Much of this site is greasy, but its edges are charged. The target, a transcriptional regulator from Gammaproteobacteria, presents a helix on which Val13, Met17, Ile18, Val20 and Val21 lie beside Glu10 and Arg14. Nearby, Gln33, Phe34 and Trp35 offer both rings and backbone groups that can hydrogen-bond. A binder has to cover the nonpolar surface while accommodating its polar neighbours.

Target sequence: MKARIGILSEELVRKHMIRVVEGKAKHEECSPQFWFASLTALSKLLTNENVELLNTIAREKPSSLDELAEMSGRSIEEVTHTLEALSSKGFVCIDKKGSKPRPIALFTTFEILGNSLLL

Starting nanobody: QVQLQESGGGLVQAGGSLRLTCALSERIFSNYPLGWFRQPPGKEREFVASLNRPGDLTHYTDSVKGRFTISRDNAENTLYLQMNSLKTEDTAVYYCAASFQFMAFTPDKYVYWGQGTQVTVSS

In silico complex, binder last:
């Protein structure tokens, strides 16, 4: 699934939603679903390493966090910390239905929309 | 008037079921993430469940997994929370809300809120 990412302060995103709901602005079908205050904030989460981790999850479909750690050459502590961060933003979910928790990548492609000033 | 309005709260015995309904005043709300929060007596408002687009992905707080189901009816412009196997710990005011951000789990990410409906679970 493709994540559409916008760069706009939370205050301005909140104001934009209010304008859309009040009929004073349009909701575009390609509108961002994820908002970051800056490219710096985005890059702290979507580092090259974390994007590669998401791709590994989607491609290899590891059955546990231990298996992901082995595949990615990371410690279980590093993987767990990274997955908590990605999960808190909705890029990963942890499936606990089996005997061990396993990661699921919700998004593997990202579109950063450049029209991030006031709409 | 833009609003979300909850209904379906009430008094129910432990082990019972209840379905909360959230009427959405604007169709545009269906384009935004929707969620249920609750505020137990003397506690802060806490996340219960969310329904996100695209994909209609759901997320639940651990204490309600397997017991609660969030869903919506696009034709009726309505959000639901089906609550089964209710416990006394589920006693709270329940709120529906709408967010600007996919998979938002904290109240500060939600812009529009309902007035709340009281759910009381007796032993």
């Amino acid at each position: 699934m493709k994540a559409r990412i916008g760069i706009l302060s939370e205050e301005l995103v909140r104001k934009h939603m209010i304008r859309v709901v009040e009929g004073k602005a349009k909701h575009e079908e390609c509108s961002p679903q994820f908002w970051f205050a800056s490219l710096t904030a985005l890059s702290k989460l979507l580092t090259n390493e974390n994007v590669e981790l998401l791709n590994t999850i989607a491609r290899e479909k590891p059955s546990s966090l231990d298996e992901l750690a082995e595949m990615s050459g990371r410690s279980i502590e590093e993987v767990t910390h990274t997955l908590e961060a990605l999960s808190s933003k909705g890029f990963v979910c942890i499936d606990k239905k089996g005997s061990k928790p396993r990661p699921i990548a919700l998004f593997t492609t990202f579109e950063i929309l450049g029209n991030s000033l006031l709409l | 008037q833009v609003q979300l309005q909850e209904s379906g709260g009430g008094l129910v015995q432990a082990g019972g079921s209840l379905r909360l309904t959230c009427a959405l005043s604007e169709r545009i709300f269906s384009n935004y993430p929707l969620g249920w929060f609750r505020q137990p007596p003397g506690k802060e408002r806490e996340f219960v469940a969310s329904l996100n687009r695209p994909g209609d992905l759901t997320h639940y707080t651990d204490s309600v997994k397997g017991r609660f189901t969030i869903s919506r009816d696009n034709a009726e412009n309505t959000l639901y929370l089906q609550m089964n196997s209710l416990k006394t710990e589920d006693t709270a005011v329940y709120y529906c809300a709408a967010s600007f951000q996919f998979m938002a789990f904290t109240p500060d990410k939600y812009v529009y809120w309902g007035q709340g409906t009281q759910v009381t679970v007796s032993s």

Residues are numbered sequentially along each chain, without an antibody numbering scheme. All structures and binding outcomes here come from computation, not measurement. Each variant makes its changes to the nanobody and is compared with the reference, the best design so far.

## Variant 1: positions 99 and 105

Q: True or false: Ser99→Thr/Phe105→Leu weakens predicted binding relative to the starting design.

A: True, by a lot. In the binder's CDR3, Ser99 only grazes the target's Met17, and Phe105 brushes its Ser87 and Ser88. The variant has no reliably modelled complex, and such faint contacts do not explain why.

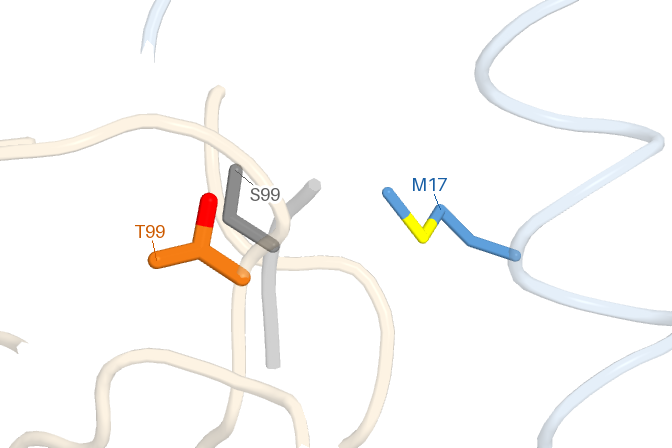
Ser99→Thr beside target Met17, with the old side chain gray, the new one orange and target residues blue. Throughout, dashed lines are the polar contacts of just the one model drawn; the text counts only contacts that most of the models share.

## Variant 2: positions 98 and 102

Q: Does Ala98→Leu/Phe102→Leu tend to improve or spoil predicted binding?

A: It spoils it badly. In CDR3, Ala98 lies at the fringe of the target's Met17. Phe102 pairs backbone to backbone with the target's Gln33 and rests against Gln33, Phe34 and Phe107. No dependable arrangement emerges afterwards. Leucine may be a poor substitute among aromatic rings, or the larger residue at 98 may crowd the loop.

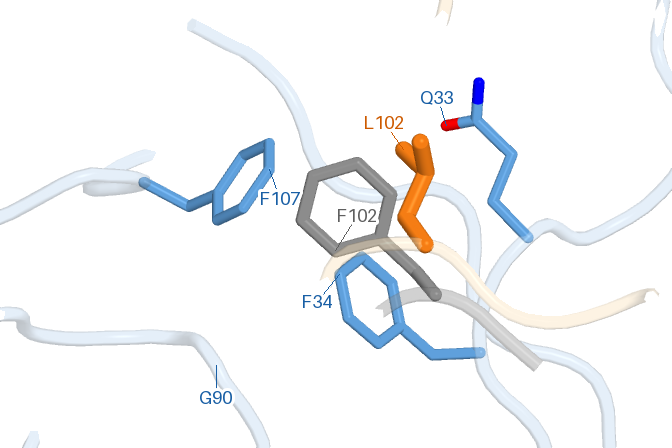
Phe102→Leu with target Gln33, Phe34, Gly90 and Phe107.

## Variant 3: positions 108 and 112

Q: Is predicted binding better or worse with Asp108→Asn/Tyr112→Ala?

A: Worse. Asn108 in CDR3 keeps the backbone hydrogen bond to the target's Arg14 and removes a negative charge near its Glu10, which looks harmless. But where Tyr112 covers the target's Met17, Ile18 and Val21, alanine reaches only Val21. The binder's Ile28, Phe29 and Pro54 also lose contacts. Uncovering the greasy helix is the likelier cost.

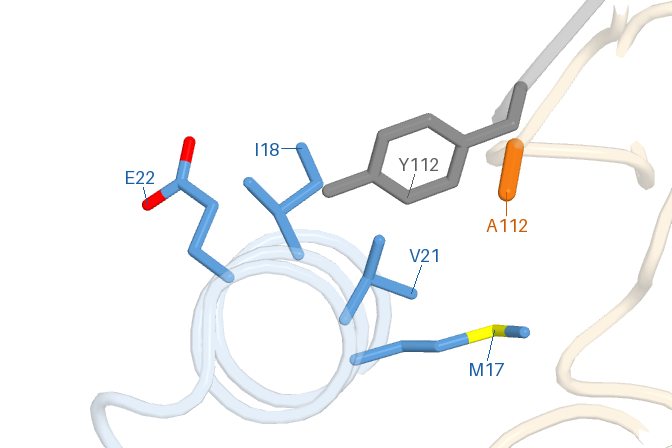
Tyr112→Ala with target Met17, Ile18, Val21 and Glu22.

## Variant 4: positions 32 and 53

Q: True or false: with Tyr32→Gln/Arg53→Glu, the binder is expected to bind less well than the reference.

A: True, far less well. Tyr32 in CDR1 lies against the target's Met17, Val20 and His27, while Arg53 in CDR2 hardly reaches its Gln33. The variant cannot be placed with confidence. A polar amide probably suits that patch poorly, though the charge reversal may contribute.

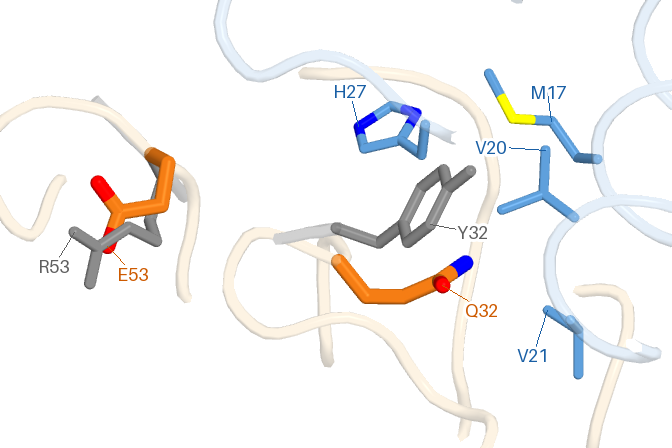
Tyr32→Gln/Arg53→Glu with target Met17, Val20, Val21 and His27.

## Variant 5: positions 28 and 100

Q: Would Ile28→Leu/Phe100→Leu help or harm modelled binding?

A: It helps, and this variant becomes the reference. In CDR1, Ile28 touches the target's Val20, Val21 and His27, whereas leucine keeps only Val21. In CDR3, Leu100 retains the target's Val13 and Arg14 but gives up Glu10 and Met17.

Those shrinking contacts do not explain the gain, but a shift nearby might. The binder's Gln3 and Arg27 replace its Val2 and Phe29 against the target's Val21, and Arg27 hydrogen-bonds to that residue's backbone. Neither change can take the credit alone.

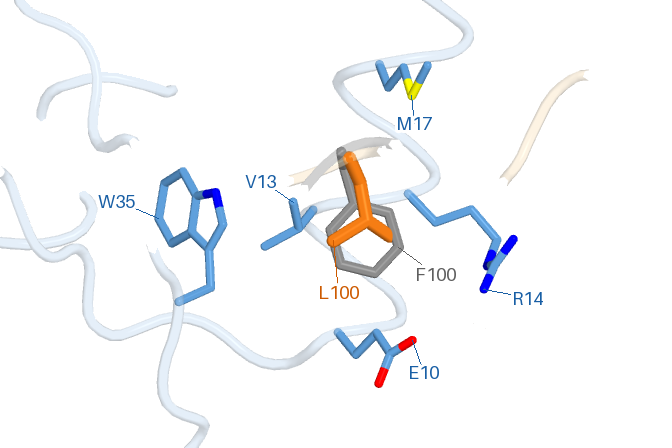
Phe100→Leu with target Glu10, Val13, Arg14, Met17 and Trp35.

## Variant 6: positions 57 and 111

Q: Does Leu57→Ile/Val111→Pro leave predicted binding better or worse?

A: Much worse. In the reference, Leu57 of CDR2 meets the target's Phe107, and Val111 of CDR3 sits against its Arg14 and Met17. No convincing complex forms after the changes. Both stay nonpolar, so shape is the suspect: isoleucine branches closer to the backbone, and proline restricts the backbone and removes its NH.

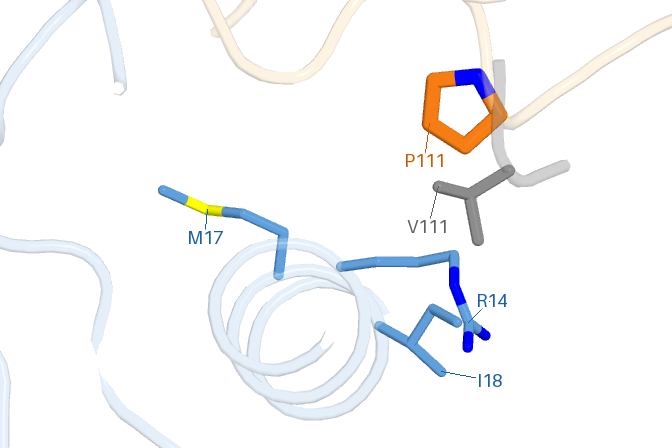
Val111→Pro with target Arg14, Met17 and Ile18.

## Variant 7: positions 98 and 102

Q: True or false: Ala98→Met/Phe102→Arg lowers predicted affinity.

A: True, sharply. Ala98 has little contact to lose, but Phe102 sits among the target's Gln33, Phe34 and Phe107. The binding geometry becomes uncertain. A flexible, charged arginine may not suit that aromatic setting, although enlarging position 98 again clouds the reading.

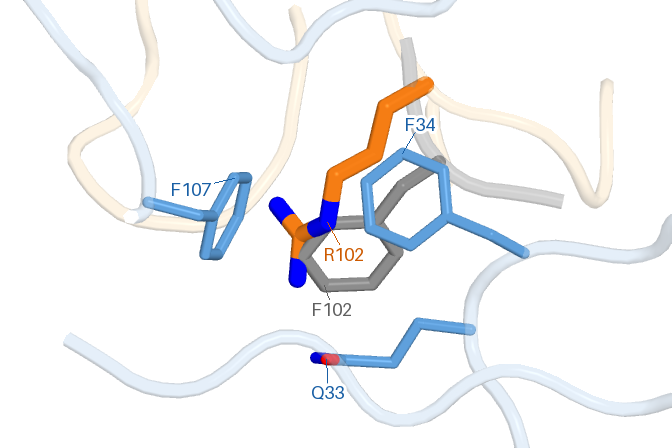
Phe102→Arg with target Gln33, Phe34 and Phe107.

## Variant 8: positions 100 and 108

Q: Is Leu100→Phe/Asp108→Ser expected to improve binding or spoil it?

A: To spoil it considerably. The restored Phe100 meets the target's Met17 but loses leucine's contacts with Val13 and Arg14. Ser108 only skims the target's Arg14, without the backbone hydrogen bond that Asp108 makes, and the binder's Leu57 leaves the target's Phe107. Since asparagine keeps that bond, serine may let the loop slip.

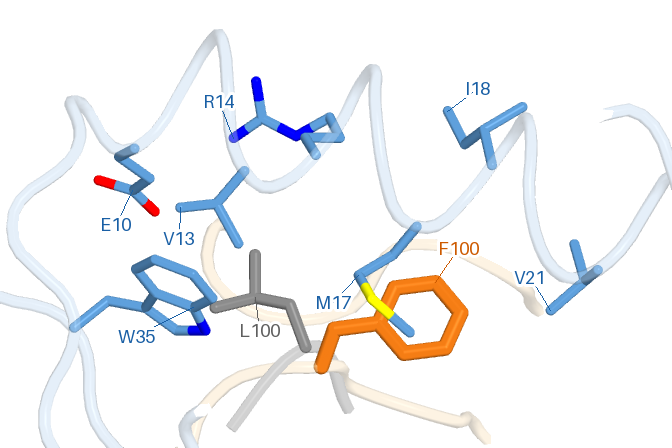
Leu100→Phe with target residues including Val13, Arg14, Met17 and Trp35.

## Variant 9: positions 100 and 101

Q: Better or worse than the reference: how does Leu100→Phe/Gln101→Asn fare in the predictions?

A: Far worse. In the reference, Leu100 touches the target's Val13 and Arg14, and Gln101 hydrogen-bonds to the backbone of its Trp35. The variant yields no trustworthy structure. Asparagine offers the same amide on a shorter arm, which might strain the loop, but the contacts cannot settle the cause.

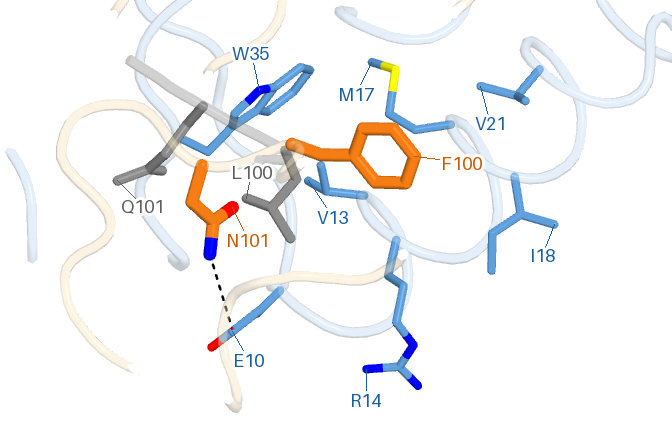
Leu100→Phe/Gln101→Asn with target residues including Val13, Arg14, Met17 and Trp35.

## Variant 10: positions 102 and 112

Q: True or false: Phe102→Glu/Tyr112→Leu is predicted to bind less well than the reference.

A: True, by a wide margin. Glu102 keeps the backbone pairing with the target's Gln33 and still touches Phe34, but loses Phe107. Leu112 holds the target's Met17 and Val21 but misses Ile18. Elsewhere, the binder's Leu57 leaves the target's Phe107, its Asp62 loses a salt bridge to the target's Lys96, and its Lys109 nears the like-charged target Lys89. The backbone pairing alone seems unable to make up for these losses.

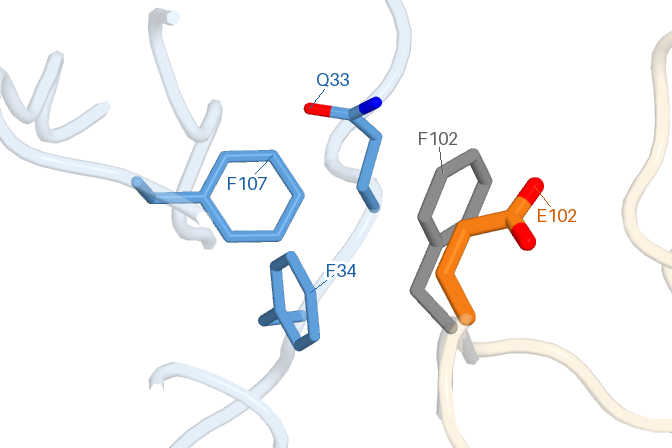
Phe102→Glu with target Gln33, Phe34 and Phe107.

## Variant 11: positions 27 and 112

Q: Does Arg27→Phe/Tyr112→Leu strengthen or weaken computed binding?

A: It weakens it greatly. The binder's Arg27 lies along the target's Val21 and Gly23 and hydrogen-bonds to the Val21 backbone, which a phenylalanine side chain cannot do. Tyr112 covers the same helix. With both replaced, the complex is poorly defined, perhaps because two holds around Val21 are disturbed together.

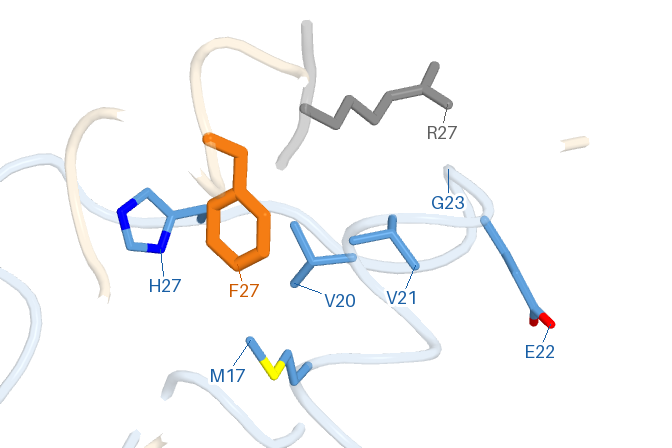
Arg27→Phe with target residues including Val20, Val21 and Gly23.

## Variant 12: positions 31 and 100

Q: With Asn31→Phe/Leu100→Phe, is binding predicted to be better or worse?

A: Better, making this the new reference. In CDR1, Phe31 gives up asparagine's backbone hydrogen bond to the target's His27, but stays against that residue and adds Val20. Phe100 extends beyond the target's Val13 and Arg14 to Glu10, Met17 and Trp35, and its backbone hydrogen-bonds to Trp35. The binder's Tyr32 gains the target's Val21, although Gln3 loses it and Arg27 no longer bonds to its backbone.

Broader nonpolar coverage plausibly outweighs the lost bonds. The same Leu100→Phe fares badly in variants 8 and 9, so its value appears to depend on the accompanying change.

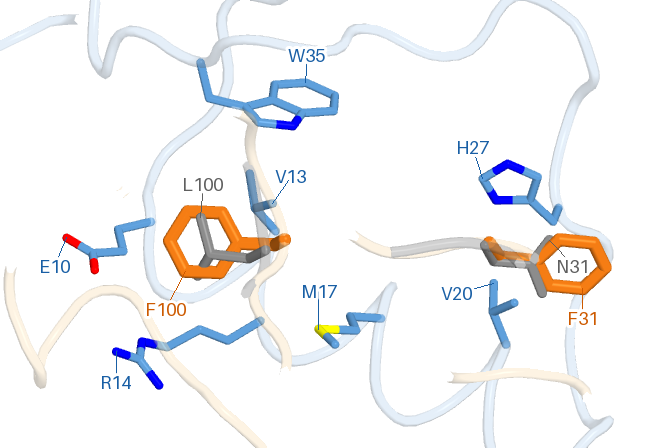
Asn31→Phe/Leu100→Phe with target residues including Val13, Met17, Val20, His27 and Trp35.

## Variant 13: positions 32 and 103

Q: True or false: Tyr32→Met/Met103→Phe reduces predicted binding.

A: True, steeply. Tyr32 now covers the target's Met17, Val20 and Val21, while Met103 in CDR3 fits against its Phe34 and Gly90. The variant has no credible placement. Methionine may lack the broad face needed at 32, or a rigid ring may not fit at 103.

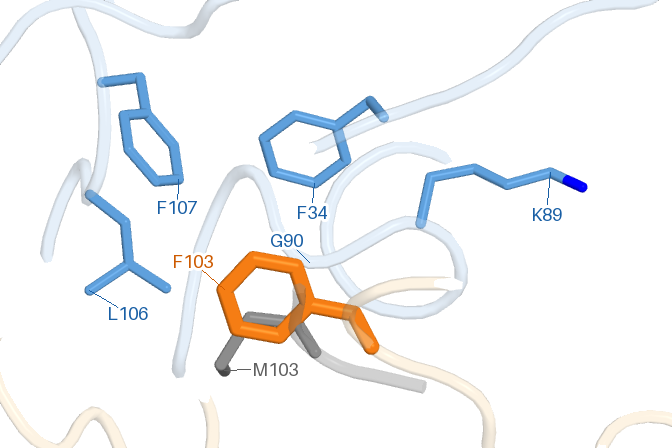
Met103→Phe with target residues including Phe34, Lys89 and Gly90.

## Variant 14: positions 101 and 102

Q: Does Gln101→Ile/Phe102→Met tend to help or hurt modelled binding?

A: It hurts severely. Isoleucine cannot reproduce Gln101's side-chain hydrogen bond to the target's Trp35 backbone, and methionine removes the ring lying against its Gln33 and Phe34. No clear complex results, and either loss could loosen CDR3 from this strand.

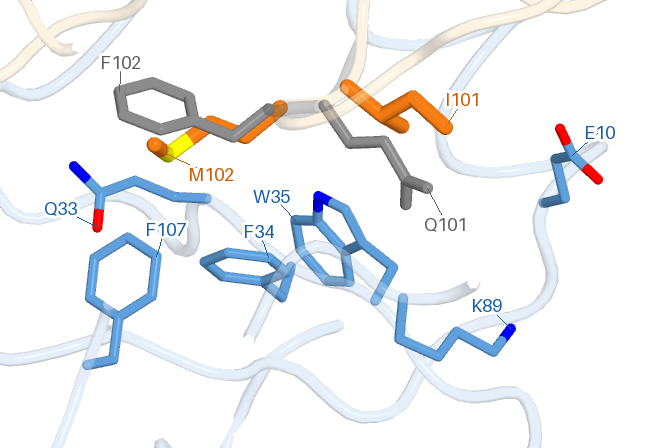
Gln101→Ile/Phe102→Met with target residues including Gln33, Phe34 and Trp35.

## Variant 15: positions 101 and 102

Q: Does Gln101→Asn/Phe102→Val leave expected binding better or worse?

A: Much worse. Asn101 keeps the hydrogen bond to the target's Trp35 backbone and also nestles against that residue. Val102 still touches the target's Phe34, but loses both the contact and the backbone pairing with Gln33. That points toward position 102, without isolating it.

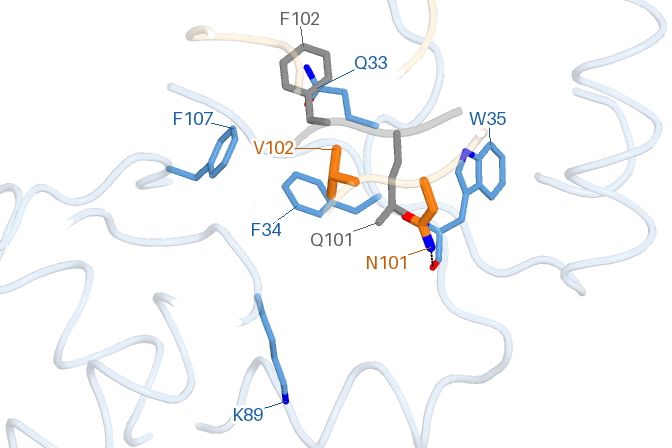
Gln101→Asn/Phe102→Val with target residues including Gln33, Phe34 and Trp35.

## What the target asks of a binder

The best design is variant 12, which has a confidently modelled interface and is predicted to bind far better than the start. It carries Ile28→Leu and Asn31→Phe, with position 100 back at its original phenylalanine.

Final nanobody: QVQLQESGGGLVQAGGSLRLTCALSERLFSFYPLGWFRQPPGKEREFVASLNRPGDLTHYTDSVKGRFTISRDNAENTLYLQMNSLKTEDTAVYYCAASFQFMAFTPDKYVYWGQGTQVTVSS

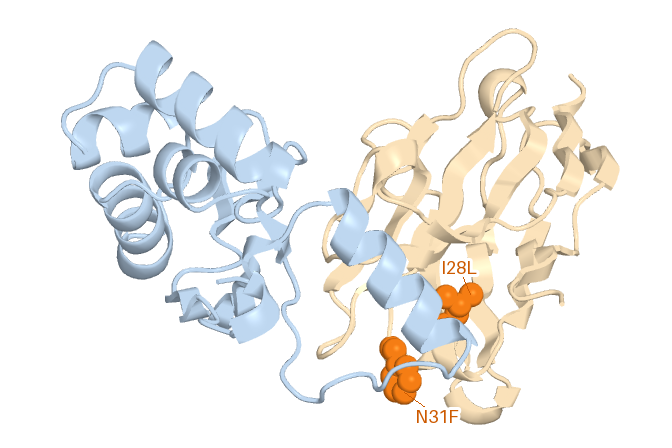
The final complex, with the target pale blue, the binder pale orange and side chains that differ from the start shown as orange spheres.

The predictions favor broad nonpolar cover on the target's helix from Val13 to Val21. The binder supplies it with rings at Phe31, Tyr32, Phe100 and Tyr112, flanked by Leu28 and Val111, though leucine can also serve at 100. Along the target's Gln33 to Trp35, they favor a hydrogen-bonding Gln101, an aromatic Phe102 with its backbone pairing intact, and a flexible Met103.

Polar binder residues secure the edges. Arg27 bonds to the target's Val20 backbone, the Asp108 backbone bonds to Arg14, and Lys109 and Asp62 form salt bridges with Glu10 and Lys96, respectively.

Because every variant pairs its changes, the warnings are inferences. The predictions most consistently discourage replacing Phe102, and also count against removing the rings at 32 and 112, enlarging Ala98, or putting serine at 108 or proline at 111.